Researcher: The target is the lysozyme inhibitor LprI-like N-terminal domain-containing protein from Sphingomonas.

Target sequence: MDYRQCLCKVEKRADAEMVSQWRLTLAGLRKEDAENRREKANKPILVAGLLDSQRAWLKYRDAECNMVSSQAAGGTGYGELGAECSITLTRHRTEILRRRVDGLVRYLR

Starting minibinder: MMSEEIEAKIREIEELLKRLEELSEKLDKAPDGEARAYYNEAKRIIWEIPDVMNELEEALEKSPSEEGEKILKELEKRFDRLLQ

Computed backbone of the complex, before any changes:
């Protein structure tokens, strides 16, 4: 099996997992924003911050992993370092997104 | 029925999904050297689609449309199949 072809599939899987978590996180924060509106709570709009954060993070991931790939450009066969960078950062981001809603009820008392 | 904004967002998502479908087929057949370029373009589209879908959801909140909601659900299922 060609290791480089497997990395594209692993990268796709990591992105797909982040998209799945993104939908759950977005839906959860939309629900919280709607509840805050009904209760007339004086709180920031969470979805706006989430969208800004995700857009900024995607730009960060691309820039960081391009830098990783560029530093490896003198090494033959190390183009995979950019892919591994993307996989690692994407999985970490997916966990961050999950935590924004997963324990929300447990932490609100 | 549907507002012009809702119709425009639907078309935008459909065009992105069509391109993603094309890239997915090319990626399955491509040698490793070409696969990277196809995936880099696909990666951008994978994240443009959720962004436009959020804009469509916001437009549907402002101008509710049963037809628009049904189409959004169909587009989401189509996107999910591509991510499998």
């Amino acid at each position: 099996m060609d290791y480089r072809q497997c990395l594209c599939k692993v990268e796709k899987r990591a992105d797909a997992e982040m998209v799945s978590q993104w939908r759950l996180t977005l839906a959860g924060l939309r629900k919280e924003d709607a509840e805050n509106r009904r209760e007339k709570a004086n709180k920031p709009i969470l979805v706006a911050g989430l969208l800004d954060s995700q857009r900024a993070w995607l730009k960060y991931r691309d820039a960081e992993c391009n830098m990783v790939s560029s530093q490896a450009a003198g090494g033959t066969g190390y183009g995979e370092l950019g892919a591994e960078c993307s996989i690692t950062l994407t999985r970490h981001r997916t966990e961050i997104l999950r935590r924004r809603v997963d324990g929300l009820v447990r932490y609100l008392r | 029925m549907m507002s012009e904004e809702i119709e425009a967002k639907i078309r935008e998502i459909e065009e992105l999904l069509k391109r993603l479908e094309e890239l997915s087929e090319k990626l399955d057949k491509a040698p490793d050297g070409e696969a990277r370029a196809y995936y880099n373009e696909a990666k951008r589209i994978i994240w443009e689609i959720p962004d436009v879908m959020n804009e469509l959801e916001e437009a549907l909140e402002k101008s509710p449309s049963e037809e628009g909601e049904k189409i959004l659900k169909e587009l989401e299922k189509r996107f999910d199949r591509l991510l499998q």

Modeller: Every structure and binding outcome here is computed, not measured.

Researcher: The first mutant has E to K at position 57 and E to Q at 58. Binder E57 salt-bridges target R30, and E58 grazes target L51. What happens?

Modeller: It is a much poorer predicted binder. Both new residues only brush R30, although binder E61 picks up a bridge to it. Putting lysine beside arginine probably costs the most.

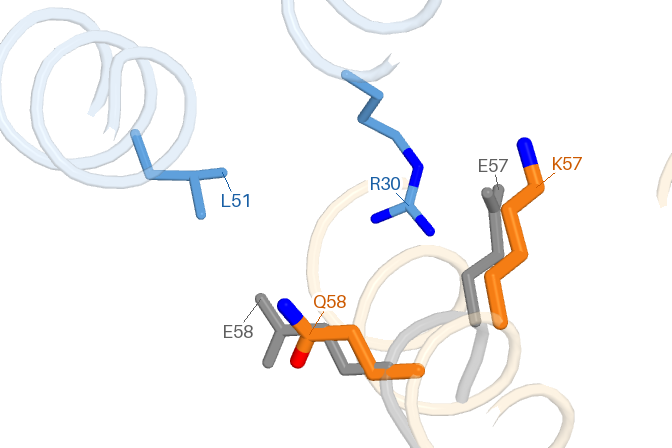
E to K at 57 and E to Q at 58 near target R30 and L51, with old side chains gray, new ones orange and target residues blue. These views use one predicted model apiece and draw its polar contacts as dashes; some don't hold up in repeat predictions, and the text doesn't count them.

Researcher: What about Y to F at 39 with E to Q at 76? Y39 packs against target E11 and K12, hydrogen-bonding their backbone and target D15. E76 skims target R23.

Modeller: That is expected to hurt. F39 rests on target C8 and E11 without those hydrogen bonds, while Q76 still skims R23. The missing hydroxyl is the likely cause.

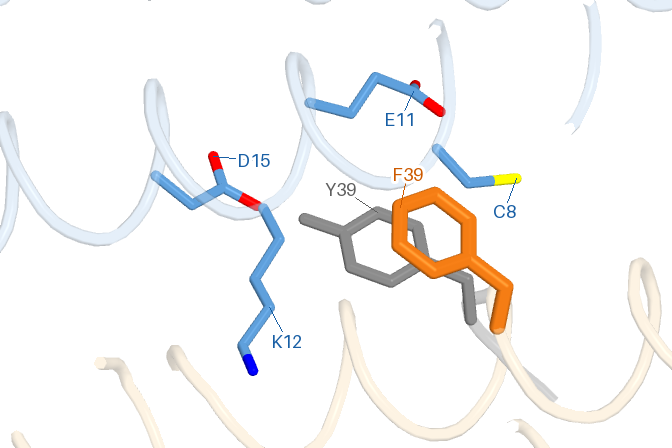
Y to F at 39, with target C8, E11, K12 and D15.

Researcher: And E to D at 76 alone, by target R23?

Modeller: The modelled interaction gets far weaker. D76 gains a salt bridge and backbone hydrogen bond to R23, but binder K43 loses its bridge to target E11, and two hydrogen bonds to target K12 disappear. The binder may shift to accommodate the shorter acid.

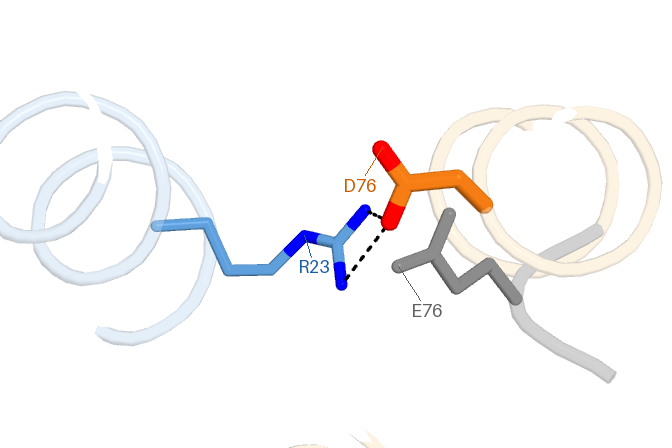
E to D at 76, with target R23.

Researcher: Take D to G at 32 and L to I at 82. D32, in a loop, hydrogen-bonds target Q5, and the L82 backbone bonds to target K12.

Modeller: This mutant outperforms in silico and becomes the parent. The G32 backbone bonds to target D2, and I82 keeps the K12 bond. Removing an acid near D2 may help, but neither mutation appears alone.

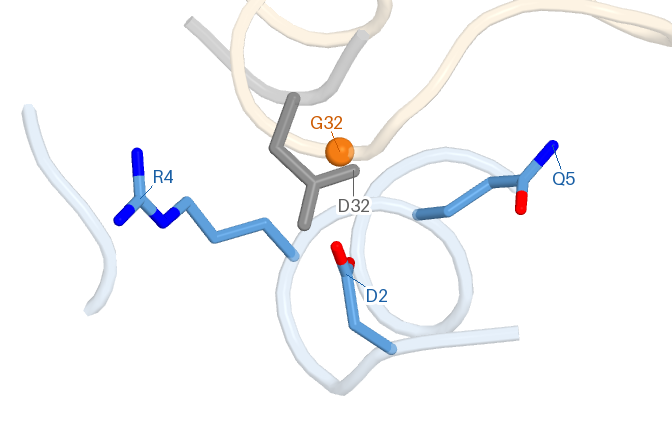
D to G at 32, with target D2, R4 and Q5.

Researcher: Consider E to R at 14, K to R at 43, P to L at 50 and E to L at 76. E14 has no steady contact, K43 bonds to target E11 and S86, P50 grazes target W22, and E76 lies against target R23.

Modeller: The set is predicted to be advantageous, and all four carry forward. R43 bridges target E11, D15 and D62, while L50 packs against target V19, W22 and R23. R14 stays clear, and L76 brushes R23. Broader charge pairing, added packing and removing a proline from a helix could each contribute.

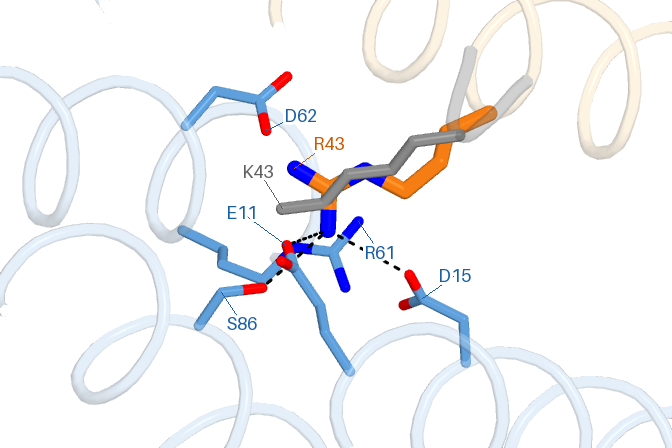
K to R at 43, with target E11, D15, R61, D62 and S86.

Researcher: How about R to D at 36 with D to N at 51? They salt-bridge target E11 and R55, respectively.

Modeller: The pair is predicted to be very damaging. D36 has no steady partner, and N51 only skims target L51 and R55. Either lost bridge could be responsible.

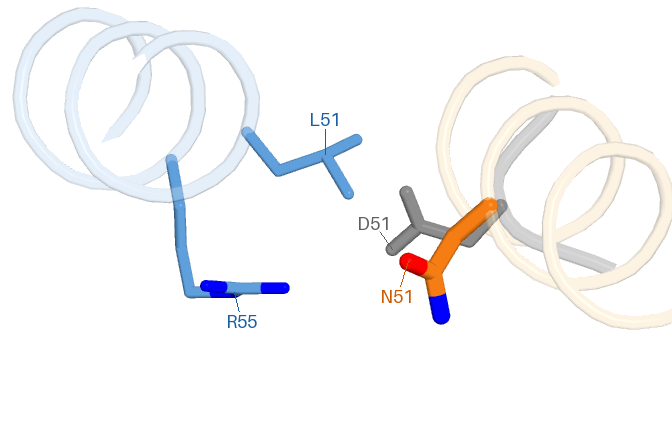
D to N at 51, with target L51 and R55.

Researcher: And F to D at 79 with Q to E at 84? F79 rests on target V19, and Q84 has no lasting contact.

Modeller: It underperforms in silico. D79 bridges target R23 and E84 stays free, but binder L50 and L83 lose packing. The new bridge apparently cannot replace those nonpolar contacts.

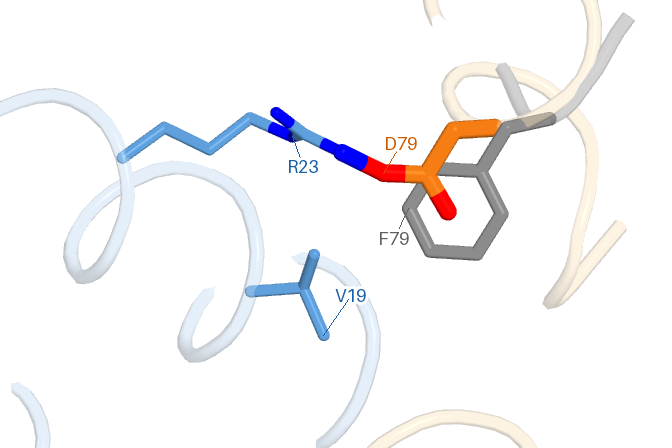
F to D at 79, with target V19 and R23.

Researcher: What does E to V at 58 do? In the parent, E58 just reaches target V47.

Modeller: It is predicted to be tolerated, without displacing the parent. V58 brushes target R30, and binder F79 and L83 slip off target V19. The glutamate seems to contribute little.

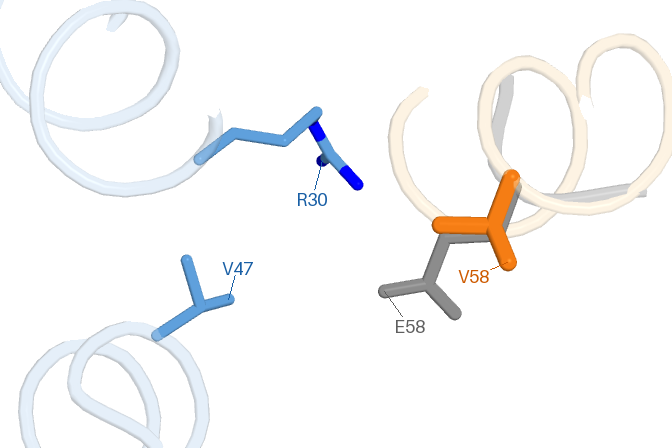
E to V at 58, with target R30 and V47.

Researcher: Suppose we change R to Y at 36, where the arginine pairs with target E11.

Modeller: The modelled interaction becomes much weaker. Y36 finds no steady contact. With this mutation isolated, the charge pair looks important.

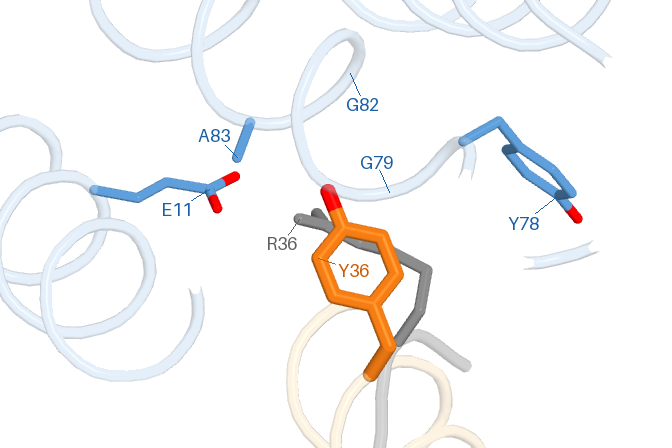
R to Y at 36, with target E11, Y78, G79, G82 and A83.

Researcher: And E to D at 58, again replacing that light touch on target V47?

Modeller: That is a better predicted binder and the new parent. D58 bridges target R30, and so does binder E61. The shorter acid probably places its charge better, joining E57 around the arginine.

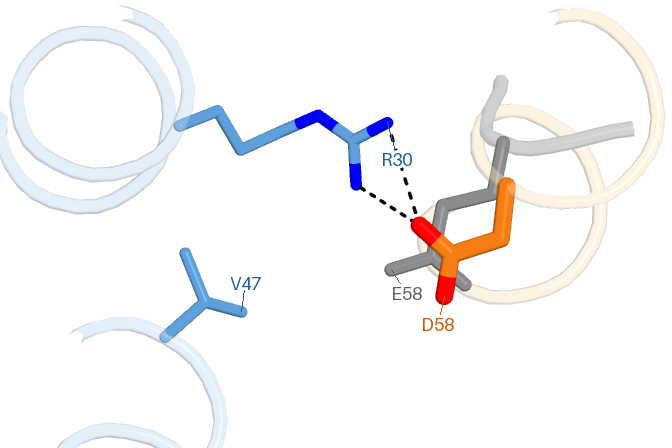
E to D at 58, with target R30 and V47.

Researcher: Take R to N at 43, N to L at 54, E to D at 57 and E to Q at 61. R43 bridges target E11 and D15. N54 hydrogen-bonds target R30, which E57 and E61 bridge.

Modeller: Together they are expected to hurt badly. L54 packs against target L26, R30 and L51, and D57 keeps its bridge, but N43 and Q61 hardly make contact. Losing polar bonds at two sites likely outweighs the packing.

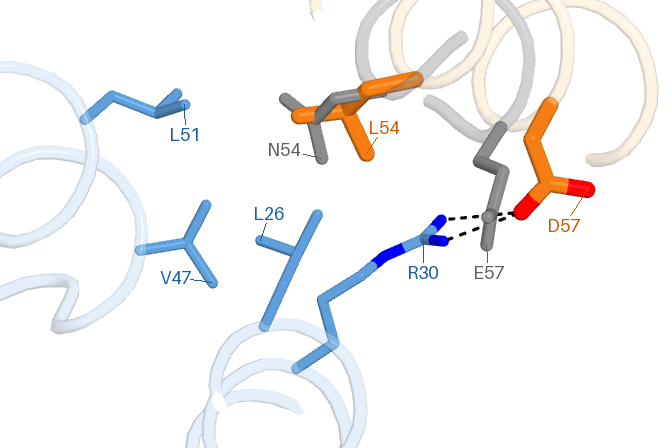
N to L at 54 and E to D at 57, with target L26, R30, V47 and L51.

Researcher: What about R to W at 43 alone, at those bridges to target E11 and D15?

Modeller: The modelled interaction gets weaker. W43 lies against target D15, A16 and V19 instead. A bulky, uncharged ring seems a poor match for this acidic patch.

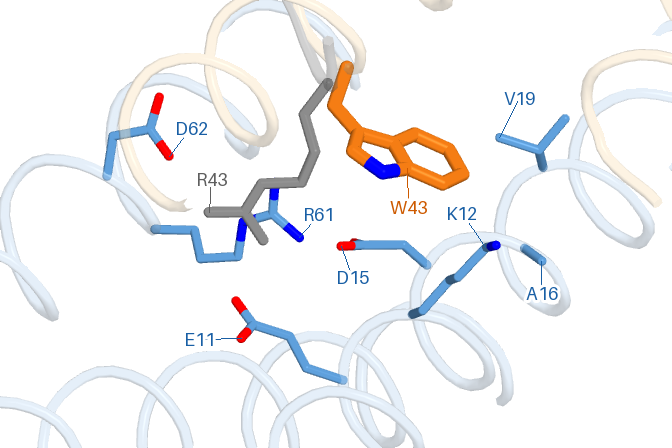
R to W at 43, with target E11, K12, D15, A16, V19, R61 and D62.

Researcher: Consider Y to G at 39, L to A at 50, E to H at 57 and D to F at 80. Y39 bonds to target D15, and L50 packs around target W22. The two acids bridge target R30 and R23, respectively.

Modeller: It underperforms severely in silico. G39 loses contact, A50 grazes W22, H57 hydrogen-bonds R30, and F80 covers target V19, S20 and R23. The bridges from binder R36 and E61 also go. No single mutation can be blamed.

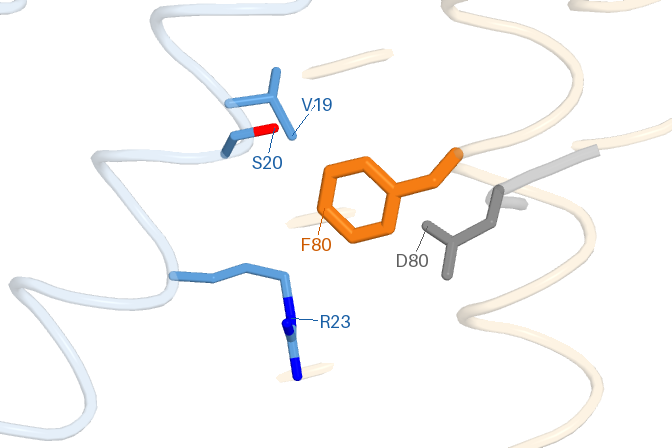
D to F at 80, with target V19, S20 and R23.

Researcher: And R to Y at 43, D to N at 51, E to F at 57 and F to Y at 79? The first three bridge target E11 and D15, R55, and R30, in that order. F79 touches target V19.

Modeller: This is a far poorer predicted binder. Its placement is too uncertain to read contacts from, though removing three charged partners is a plausible cause.

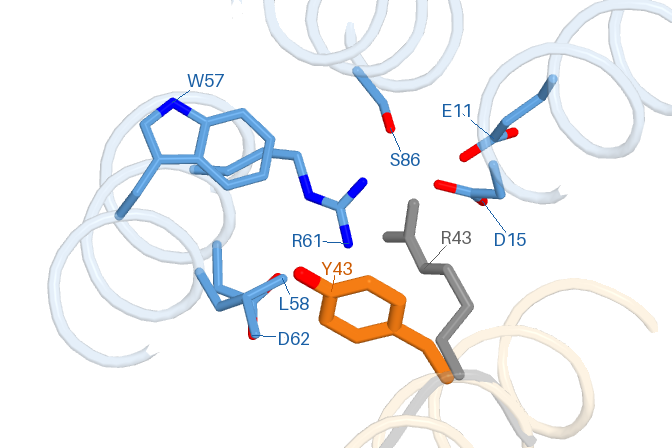
R to Y at 43, laid onto the parent's pose, with target E11, D15, W57, L58, R61, D62 and S86.

Researcher: How does E to K at 7 fare with Y to N at 39? E7 has no steady contact, while Y39 packs against target E11 and bonds to target D15.

Modeller: The pair is predicted to be highly damaging. K7 stays clear, N39 skims target E11 and K12, and binder R36 loses its bridge. Asparagine probably lacks tyrosine's reach and packing surface.

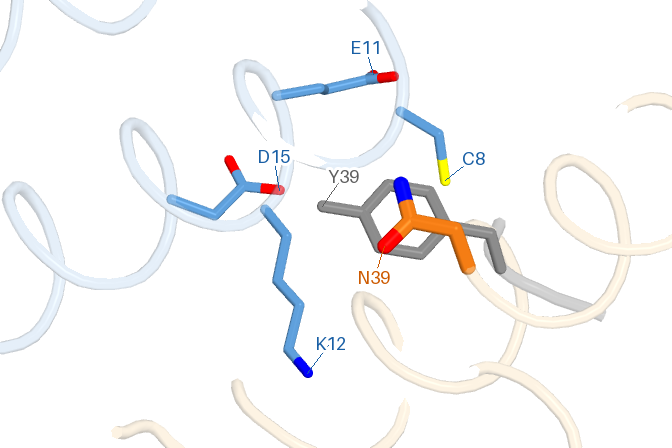
Y to N at 39, with target C8, E11, K12 and D15.

Researcher: What of R to I at 43 with L to F at 83? R43 bridges target E11 and D15, and L83 touches target V19.

Modeller: Predicted binding is essentially unchanged, so the parent stays. I43 packs against D15, and F83 against target A16 and V19. The larger side chain at 83 may offset the lost bridges, or isoleucine may simply fit where tryptophan does not.

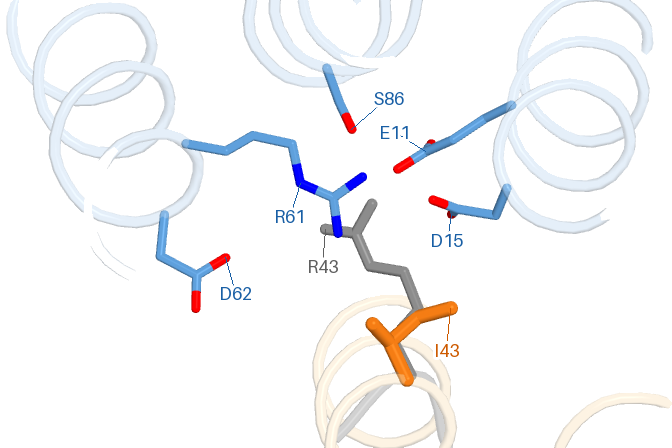
R to I at 43, with target E11, D15, R61, D62 and S86.

Researcher: And E to D at 61, which bridges target R30?

Modeller: It is predicted to be neutral and is not kept. D61 holds the same bridge, suggesting that either acid serves.

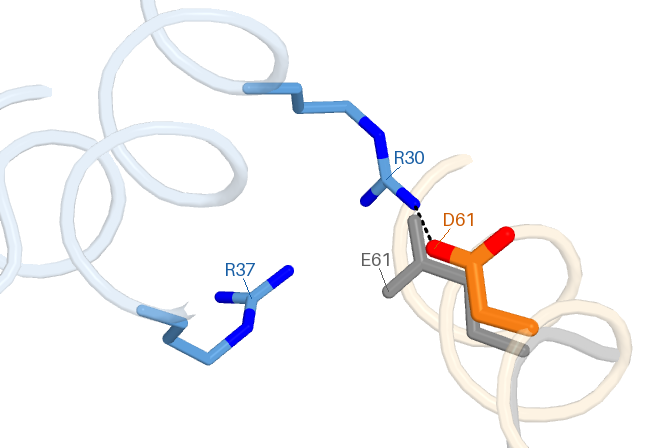
E to D at 61, with target R30 and R37.

Researcher: Which design is best overall?

Modeller: The current parent, a far better predicted binder than the start. It carries E to R at 14, D to G at 32, K to R at 43, P to L at 50, E to D at 58, E to L at 76 and L to I at 82.

Final sequence: MMSEEIEAKIREIRELLKRLEELSEKLDKAPGGEARAYYNEARRIIWEILDVMNELEDALEKSPSEEGEKILKELLKRFDRILQ

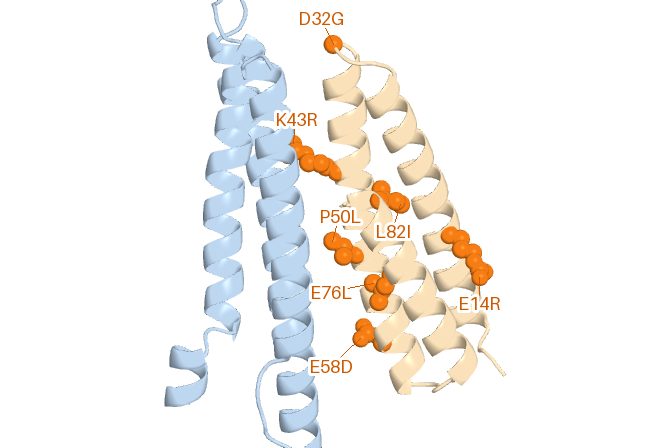
The final complex, with the target pale blue, the binder pale orange and the changed side chains as orange spheres.

Researcher: What does this target want from a binder?

Modeller: The predictions favor a nonpolar centre flanked by complementary charges, mostly on the binder's second helix. In the centre, binder W47, which is never varied, packs against target M18, V19, W22, Q54 and L58. Binder L50, F79 and L83 add cover around V19.

On one flank, target E11 and D15 suit arginine at 36, tyrosine at 39 and arginine at 43, although isoleucine at 43 is tolerated alongside F83. On the other, target R30 suits N54 and acids at 57, 58 and 61, with aspartate preferred at 58. Binder D51 and D80 pair with target R55 and R23.

The predictions argue against losing R36 or Y39, placing a positive charge beside target R30, putting large aromatics at 43, or adding aspartate at 76 or 79, where a new salt bridge comes with lost contacts elsewhere.